The target is a [NiFe] hydrogenase assembly HybE family chaperone from Sphaerotilus: MADRLEVLEATFRRIATTRMRGVPVLHAGLSVQAVGFVREPVAVGSKSASVALPMLMGVLVTPWFMNVLRLPVTPVADAAAAGLLPVGATAVRRYGAHPLDFLGAHEPSIGAFEQASLFSPMFGFADQPAAVATAREVLRLLRQPTTAEACA

The starting binder is a nanobody, numbered sequentially along its chain: QVQLQESGGGLVQAGGSLRLTCALSERTSRAHQVGWFRQPPGKEREFVASLARTFGLTHYTDSVKGRFTISRDNAENTLYLQMNSLKTEDTAVYYCAAWRLDRRGGYSVYIYWGQGTQVTVSS

Predicted structure:
């Protein structure tokens, strides 16, 4: 897990200093940080023997976006092999009561992953602690049990 | 190829209000983020506000927080910017924008821009 997240952060730091260099949407006071990544719960009780690869989910904070990311614990080049959206495809995935629109994506050093946009650009955040606090609050909301909200 | 069309600009006294409207196409209605930028006289285009599909999250540049409100009517495919307590510093051409994540790297691309609507705030 730690090595996976280090590669994720390094990849987006490289993008920040290459593809995004000089782009006017970069917030100079923010940096790339993986926040709150944990293993997603595997669905149990399914009659189908559909094997989903172990997945990580968390929030990636960067100088130009804050996104929810889903990615296999072990890098996978082929999205279909991991049960992920192909590059450019979208689907809704629910976390508690919250539907998120995920987009299939790929980077050579990461492999296939999926992302859902929370913020872009990032100019409303004063500094890194403010961005990280928001990322953690979003994860708290996404990880709340739906039965607690449906209780009448 | 106009994918976004702004309206509602005009001349207003300081302290007054205006509501900008942006008609979205079917393509731009599906964007991950929609928002407003502005270009003050003699300056570069700057970010004003954005609205995400996810959670309906809103984001504002500091100088407009508490005065401007971005909102969207999904039934009408229309984006709004309510501008209250206007200042002479808010004078600019206001642009509606829509953007999506880059499929290869998770950064915003596919930026569509409107033609702009002039807002002039007199003292």
């Amino acid at each position: 897990m730690a090595d996976r997240l280090e590669v994720l952060e390094a990849t987006f730091r490289r993008i920040a200093t290459t593809r995004m260099r000089g782009v006017p949407v970069l917030h100079a006071g923010l940096s790339v940080q993986a926040v709150g990544f944990v293993r997603e719960p595997v669905a149990v009780g399914s009659k189908s023997a559909s094997v989903a690869l172990p997945m990580l989910m968390g929030v990636l904070v960067t100088p130009w976006f804050m996104n929810v990311l889903r990615l296999p614990v072990t890098p996978v080049a082929d999205a279909a092999a991991a049960g992920l959206l192909p590059v450019g495809a979208t689907a809704v995935r629910r976390y508690g009561a919250h539907p998120l629109d995920f987009l299939g994506a790929h980077e050579p050093s990461i492999g296939a992953f999926e992302q859902a946009s929370l913020f872009s650009p990032m100019f409303g955040f004063a500094d890194q602690p403010a961005a990280v606090a928001t990322a953690r609050e979003v994860l708290r909301l996404l990880r709340q049990p739906t039965t607690a909200e449906a209780c009448a | 190829q106009v994918q976004l069309q702004e309206s509602g600009g005009g001349l207003v006294q300081a302290g007054g209000s205006l509501r900008l409207t942006c008609a979205l196409s079917e393509r731009t209605s599906r964007a991950h983020q929609v928002g407003w930028f502005r270009q003050p006289p003699g300056k570069e285009r700057e970010f004003v506000a954005s609205l995400a599909r996810t959670f309906g999250l809103t984001h504002y540049t500091d100088s407009v927080k508490g005065r401007f409100t971005i909102s969207r009517d999904n039934a009408e495919n229309t984006l709004y910017l309510q501008m209250n307590s206007l200042k002479t510093e808010d004078t600019a051409v206001y642009y509606c924008a829509a953007w999506r994540l880059d499929r290869r790297g998770g950064y915003s691309v596919y930026i569509y821009w409107g033609q702009g609507t002039q807002v002039t705030v007199s003292s």

All structures here are predicted, and every binding outcome is computed from their interfaces rather than measured.

## Variant 1

The binder's Phe55, in CDR2, packs against the target's His98, Leu100 and Leu142, while its Leu101, in CDR3, meets Leu103 and Ser117. What follows from mutating phenylalanine 55 to isoleucine and leucine 101 to asparagine?

Predicted binding is reduced, so the starting design remains the parent. No reliable pose emerges. Both mutations remove nonpolar surface, and either could be responsible.

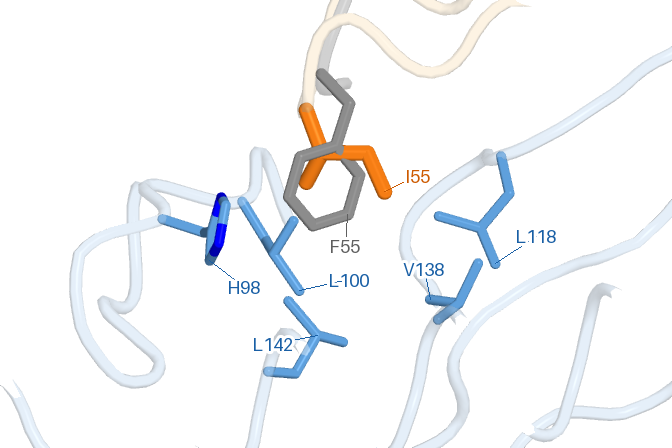
Phenylalanine 55 to isoleucine near target His98, Leu100 and Leu142, with the old side chain gray, the new orange and target residues blue. In every panel, a dashed line is a polar contact in that particular model; the text counts only contacts that most of the models share.

## Variant 2

Close to Phe55, the binder's Leu57 rests on target Leu118 and Phe119. How does changing phenylalanine 55 to threonine and leucine 57 to valine affect binding?

The pair is predicted to be deleterious and is dropped. The binder cannot be placed with confidence, perhaps because two shorter side chains leave this hydrophobic patch poorly covered.

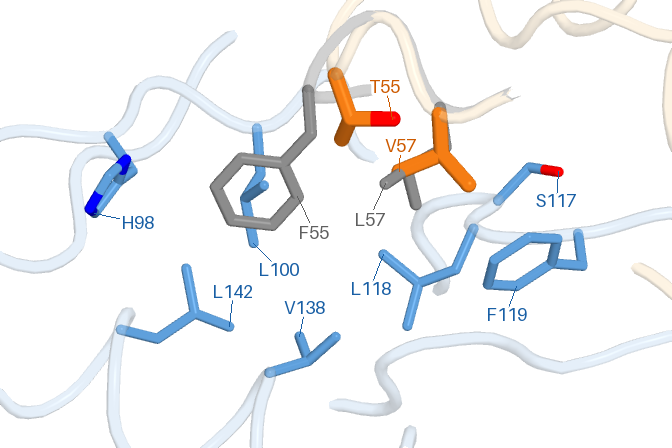
Phenylalanine 55 to threonine and leucine 57 to valine, overlaid on the parent's pose near target Leu100, Leu118 and Phe119.

## Variant 3

The binder's Val109, in CDR3, has no consistent contact with the target. Does mutating valine 109 to glycine matter?

Predicted binding is essentially unchanged, and the parent stays. Glycine makes no steady contact either, so there was probably little to lose. Elsewhere, binder Arg103 gains a backbone hydrogen bond with target Gly88, and Tyr107 reaches target Phe12, without evident benefit.

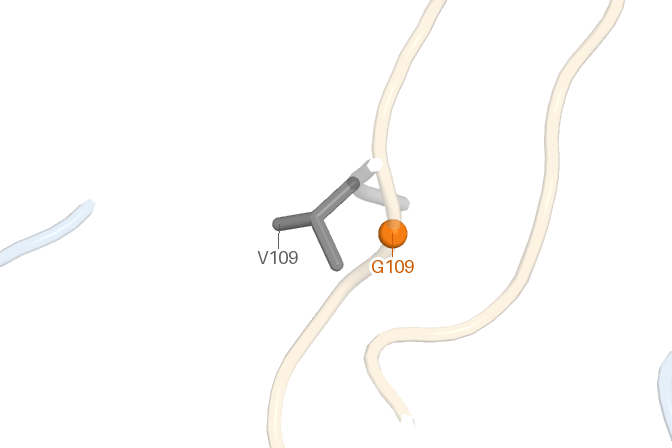
Valine 109 to glycine, with no target residue close enough to draw.

## Variant 4

The binder's Arg53 forms a salt bridge with target Asp101, and its Tyr107 lies against Ile15, Arg19, Met20 and Trp64. What is the effect of arginine 53 to tyrosine with tyrosine 107 to aspartate?

This variant is predicted to weaken binding and is set aside. Its pose is uncertain. Losing the charge pair could hurt, as could placing a carboxylate among mostly nonpolar neighbors.

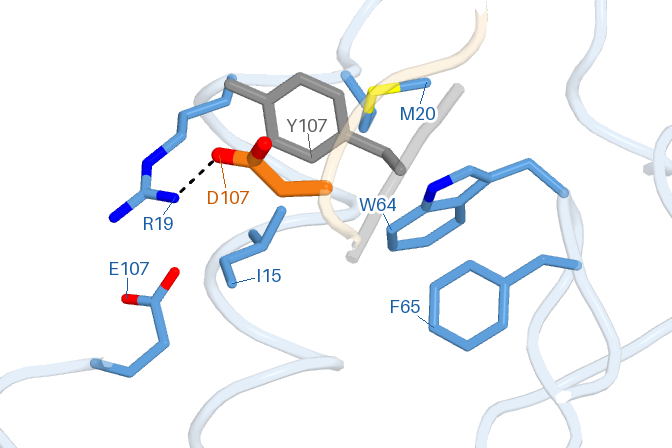
Tyrosine 107 to aspartate near target Ile15, Arg19, Met20 and Trp64.

## Variant 5

The binder's Ala52 grazes target Leu118, its Trp99 hydrogen-bonds to Ser120 and packs on Ser120 and Pro121, and its Leu101 touches Leu103 and Ser117. What happens with alanine 52 to valine, tryptophan 99 to valine and leucine 101 to arginine?

Predicted binding is greatly improved, and this becomes the parent. The pose shifts: Val52 packs on target Phe119, Val99 still touches Ser120, and Arg101 keeps the Leu103 contact while adding a salt bridge and a hydrogen bond to Asp101. Binder Tyr107 gains target Phe12 and a hydrogen bond to Glu107, although some other contacts lapse. Charge pairing and a reseated interface plausibly help, but no single mutation can be credited.

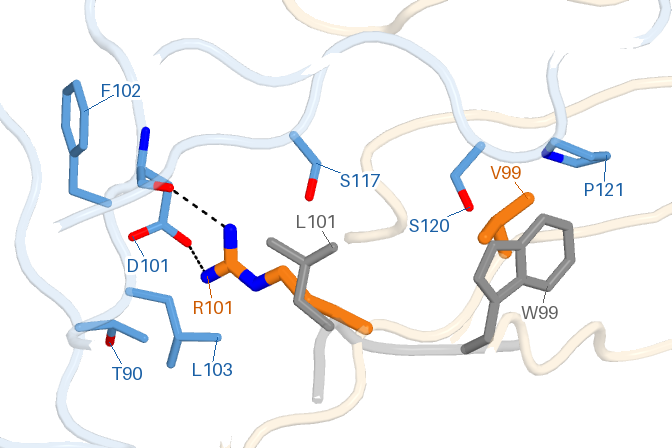
Leucine 101 to arginine and tryptophan 99 to valine near target Asp101, Leu103 and Ser120.

## Variant 6

The binder's Val99 now sits against target Ser120, and its Arg101 engages Asp101 and Leu103. How does the design respond to valine 99 to glutamine and arginine 101 to tyrosine?

The mutations are predicted to weaken binding sharply, and neither is kept. No dependable pose is found. Tyrosine cannot replace the salt bridge, and the longer, polar glutamine may also fit badly.

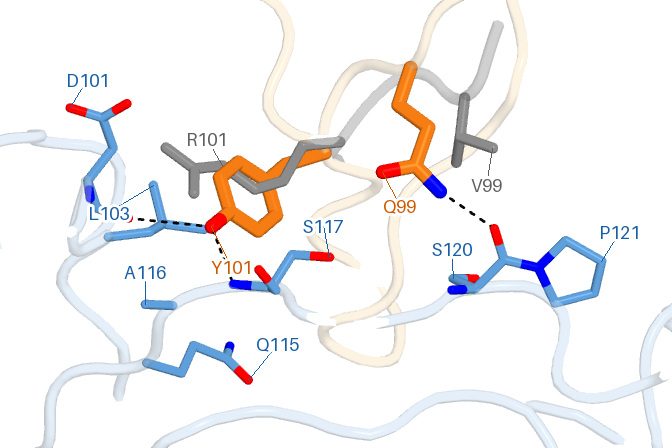
Arginine 101 to tyrosine and valine 99 to glutamine near target Asp101, Leu103 and Ser120.

## Variant 7

The binder's Gln33, in CDR1, packs on target Phe119 and hydrogen-bonds to the Ser120 backbone. Its Tyr107 contacts Phe12, Ile15, Trp64 and Glu107, hydrogen-bonding to the last two. What comes of glutamine 33 to phenylalanine plus tyrosine 107 to leucine?

The combination is predicted to be strongly deleterious, so the parent stands. The pose becomes unreliable. Neither new side chain can form hydrogen bonds, which may explain the loss.

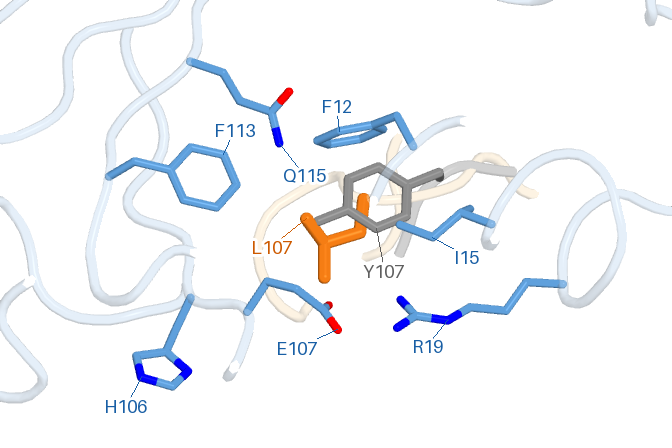
Tyrosine 107 to leucine near target Phe12, Ile15 and Glu107.

## Variant 8

The binder's His32 touches target Ser117, its Val109 touches Val25 and Ser120, and its Tyr107 retains the contacts just described. What about histidine 32 to serine, tyrosine 107 to isoleucine and valine 109 to threonine?

Predicted binding is much reduced, and the variant is discarded. Ser32 still meets target Ser117, but Thr109 only brushes Val25, and Ile107 packs on Met20 and Trp64 while missing Phe12, Ile15 and Glu107. Despite new contacts elsewhere, losing tyrosine's ring and hydroxyl is a likely contributor, though not isolated here.

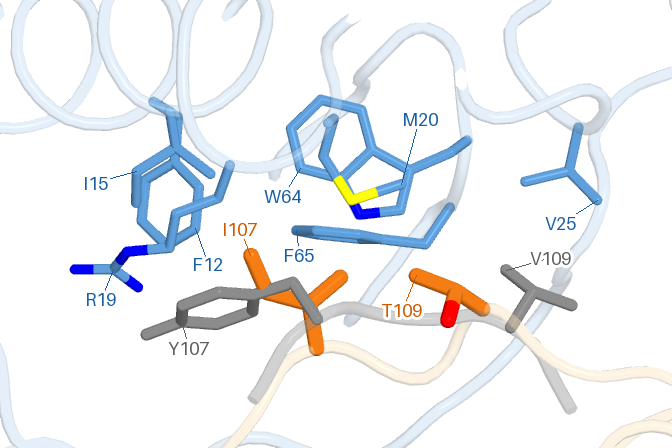
Tyrosine 107 to isoleucine and valine 109 to threonine near target Phe12, Met20, Val25 and Trp64.

## Variant 9

The binder's Gly105, in CDR3, makes no steady target contact. What does glycine 105 to alanine do?

It is predicted to weaken binding, so glycine stays. The alanine barely reaches target Ala105 and Gln115, and binder Tyr107 gains a hydrogen bond to target Arg19. These contacts do not explain the decline; the loop may need glycine's backbone freedom.

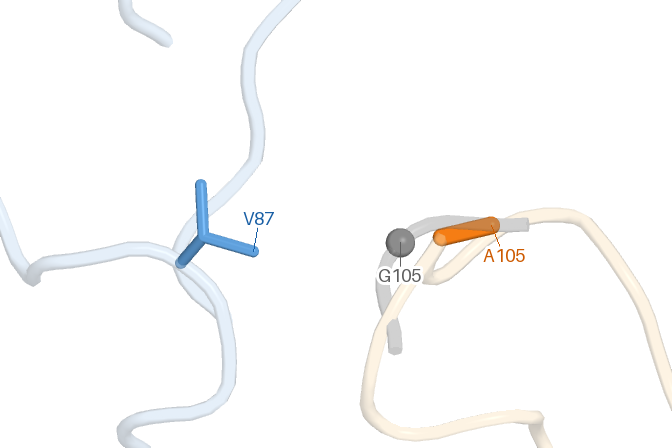
Glycine 105 to alanine near target Val87.

## Variant 10

The binder's His32, in CDR1, packs only against target Ser117. How does histidine 32 to phenylalanine fare?

This mutation is predicted to be beneficial and is carried forward. Phe32 spreads across target Ser117, Leu118, Phe119 and Ser120, and binder Tyr107 adds target Phe65, although Val99 and Val109 lose some packing. A larger, nonpolar ring seems to cover this strand better.

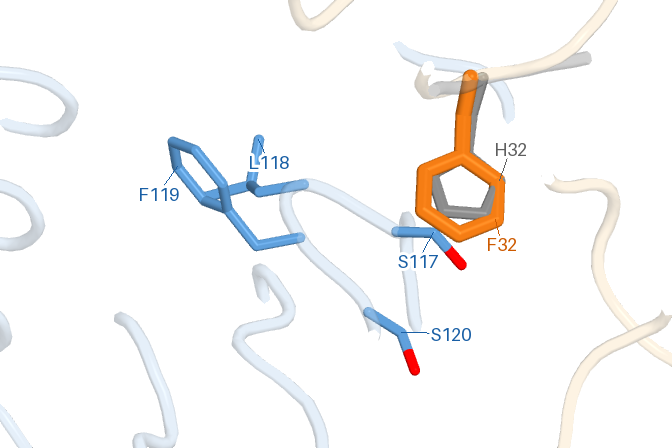
Histidine 32 to phenylalanine beside target Ser117, Leu118, Phe119 and Ser120.

## Variant 11

With the binder's Phe32 lying along target Ser117 through Ser120, what results from phenylalanine 32 to glycine?

Predicted binding is greatly reduced, and phenylalanine is retained. Gly32 makes no lasting contact, and extra packing by binder Gln33 and Val99 on target Ser120 does not compensate. As the only mutation, it is good evidence that the ring matters.

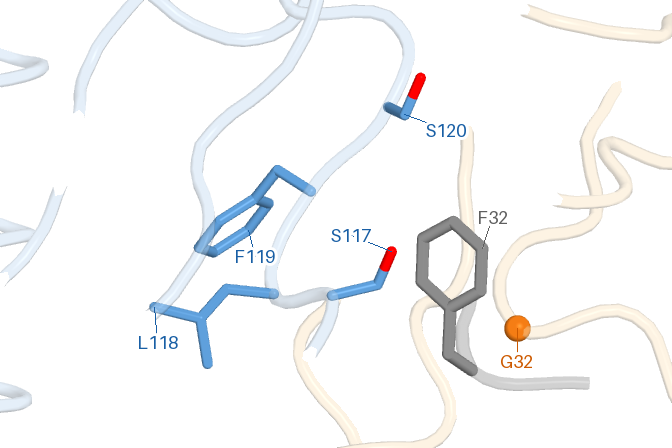
Phenylalanine 32 to glycine beside target Ser117, Leu118, Phe119 and Ser120.

## Variant 12

The binder's Phe55 now contacts target His98, Val138, Leu141 and Leu142, while its Gly106 skims Gln115. What is expected from phenylalanine 55 to isoleucine with glycine 106 to proline?

Together they are predicted to strengthen binding, giving a new parent. Ile55 packs on target His98 and Val138, and Pro106 makes a backbone hydrogen bond to Gln115. The salt bridge to target Asp101 passes from binder Arg101 to Arg53. Proline may stiffen CDR3 usefully, but the two effects cannot be separated. Ile55 also appeared in variant 1, so its accompanying mutation or the surrounding pose probably matters.

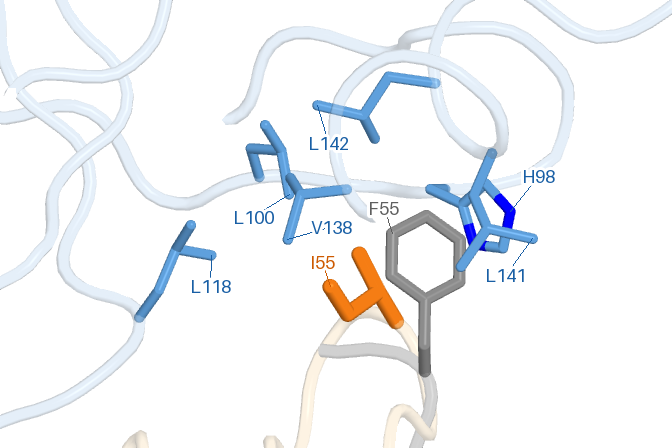
Phenylalanine 55 to isoleucine near target His98, Val138, Leu141 and Leu142.

## Variant 13

In CDR2, the binder's Thr54 lightly touches target His98 through Asp101, and its Leu57 packs on Phe119. What do threonine 54 to methionine and leucine 57 to phenylalanine bring?

Predicted binding is improved, and both mutations join the parent. Met54 packs on target Val92, Pro99 and Leu100, while Phe57 spans from Phe119 to helix residues Thr134, Glu137 and Val138. Binder Ile55 trades target His98 for Leu100 and Leu141, and Arg53 loses its salt bridge. The larger nonpolar side chains likely fill the space between strands and helix more fully.

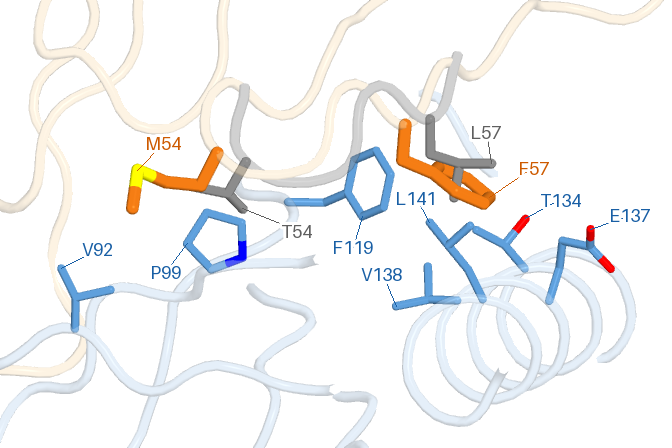
Leucine 57 to phenylalanine and threonine 54 to methionine near target Val92, Pro99, Phe119 and Val138.

## Variant 14

The backbone of binder Pro106 hydrogen-bonds to target Gln115. What is the consequence of proline 106 to threonine?

The mutation is predicted to be neutral and is not adopted. Thr106 has no persistent target contact, suggesting that the hydrogen bond contributes little.

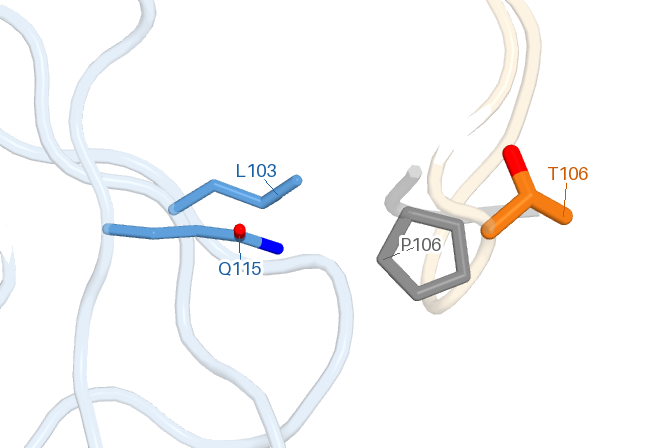
Proline 106 to threonine near target Leu103 and Gln115.

## Variant 15

The binder's Val52 packs against target Leu118 and Phe119. How does valine 52 to leucine compare?

Predicted binding is about the same, so valine remains. Leucine touches the same two residues, and the site apparently accepts either aliphatic side chain.

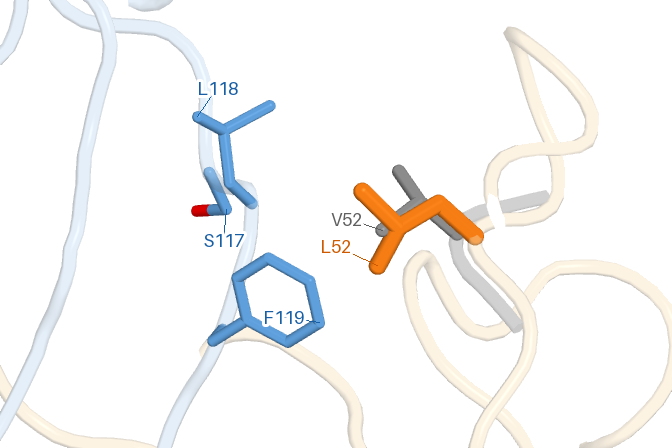
Valine 52 to leucine near target Leu118 and Phe119.

## Variant 16

Returning to binder Pro106 and its backbone bond to target Gln115, what happens with proline 106 to leucine?

Predicted binding is effectively unchanged, and the parent is kept. Leu106 only grazes target Leu103 and Gln115, while binder Met54 and Ile55 lose some packing. With threonine also tolerated, proline's particular rigidity appears dispensable.

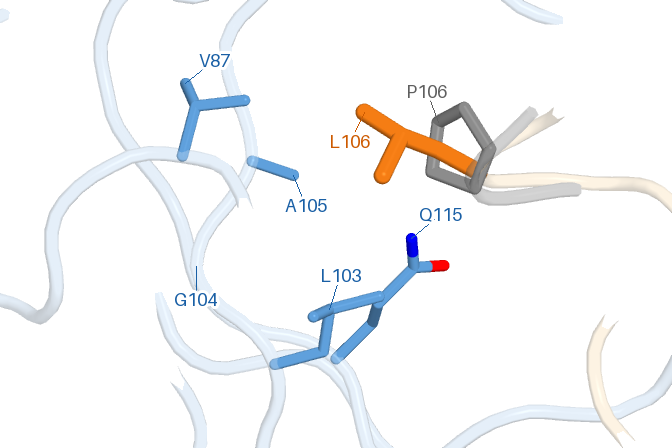
Proline 106 to leucine near target Leu103 and Gln115.

## Variant 17

The binder's Phe32 and Val52 both pack on target Leu118 and Phe119, with Phe32 also touching Ser117. What follows from phenylalanine 32 to valine and valine 52 to threonine?

The pair is predicted to be highly deleterious and is dropped. Val32 keeps only target Ser117, and Thr52 only Leu118. Both lose Phe119, so a smaller side chain and a more polar one probably leave this hydrophobic surface underpacked.

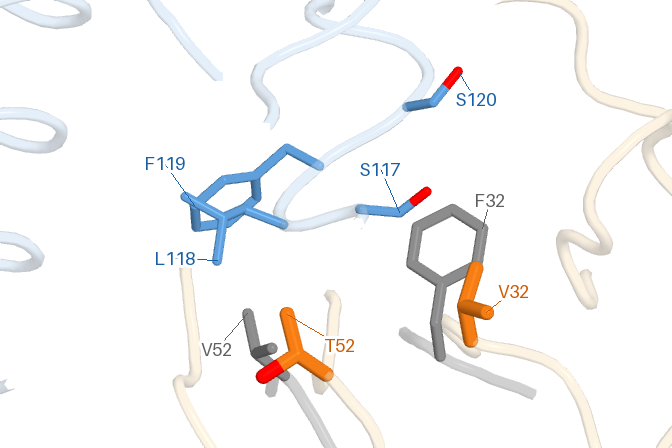
Phenylalanine 32 to valine and valine 52 to threonine near target Ser117, Leu118 and Phe119.

## Variant 18

The binder's Phe57 contacts target Phe119, Thr134, Glu137 and Val138, and its Ile111, in CDR3, rests on Pro121. What is the result of phenylalanine 57 to asparagine with isoleucine 111 to phenylalanine?

This variant is predicted to weaken binding markedly and is not kept. No convincing pose emerges. Asparagine probably cannot replace the ring's packing, though crowding at position 111 could also contribute.

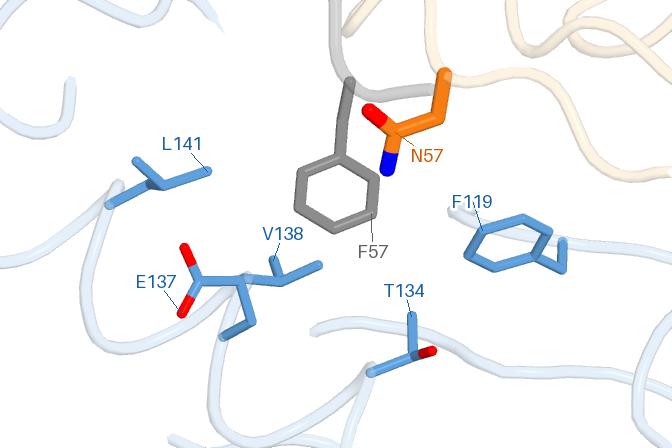
Phenylalanine 57 to asparagine near target Phe119, Thr134, Glu137 and Val138.

## What the target wants

The best design is variant 13, with a confidently modelled interface and much stronger predicted binding than the start: QVQLQESGGGLVQAGGSLRLTCALSERTSRAFQVGWFRQPPGKEREFVASLVRMIGFTHYTDSVKGRFTISRDNAENTLYLQMNSLKTEDTAVYYCAAVRRDRRGPYSVYIYWGQGTQVTVSS

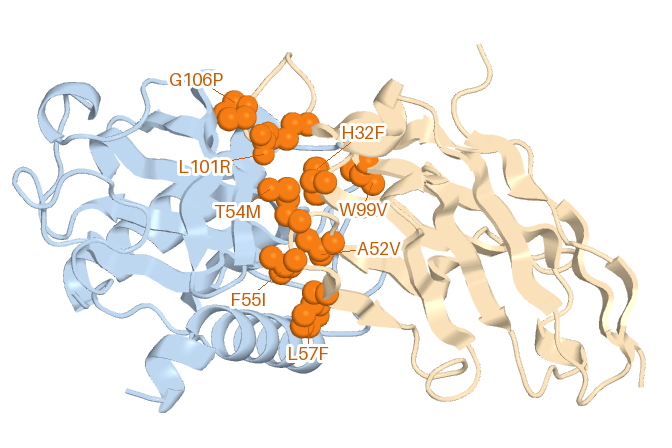
The final complex, with the target pale blue, the binder pale orange and side chains that differ from the start as orange spheres.

The predictions favor nonpolar coverage of the target's Leu118 and Phe119 and the nearby helix. On the binder, that means phenylalanine at 32, valine or leucine at 52, and the combination of Met54, Ile55 and Phe57. Position 32 has the clearest evidence, because it was mutated alone.

They also favor keeping binder Tyr107, which packs among target Phe12, Ile15, Trp64 and Phe65 and hydrogen-bonds to Glu107. Binder Arg101, paired with target Asp101 in the final model, Gln33, bonded to the Ser120 backbone, and the compact Val99 are worth retaining too, although all four were changed only alongside other mutations. Position 106 accepts proline, threonine or leucine.

The changes to avoid, by these predictions, are small or polar replacements at binder positions 32, 52, 55 and 57, loss of Tyr107, and even an added methyl group at Gly105.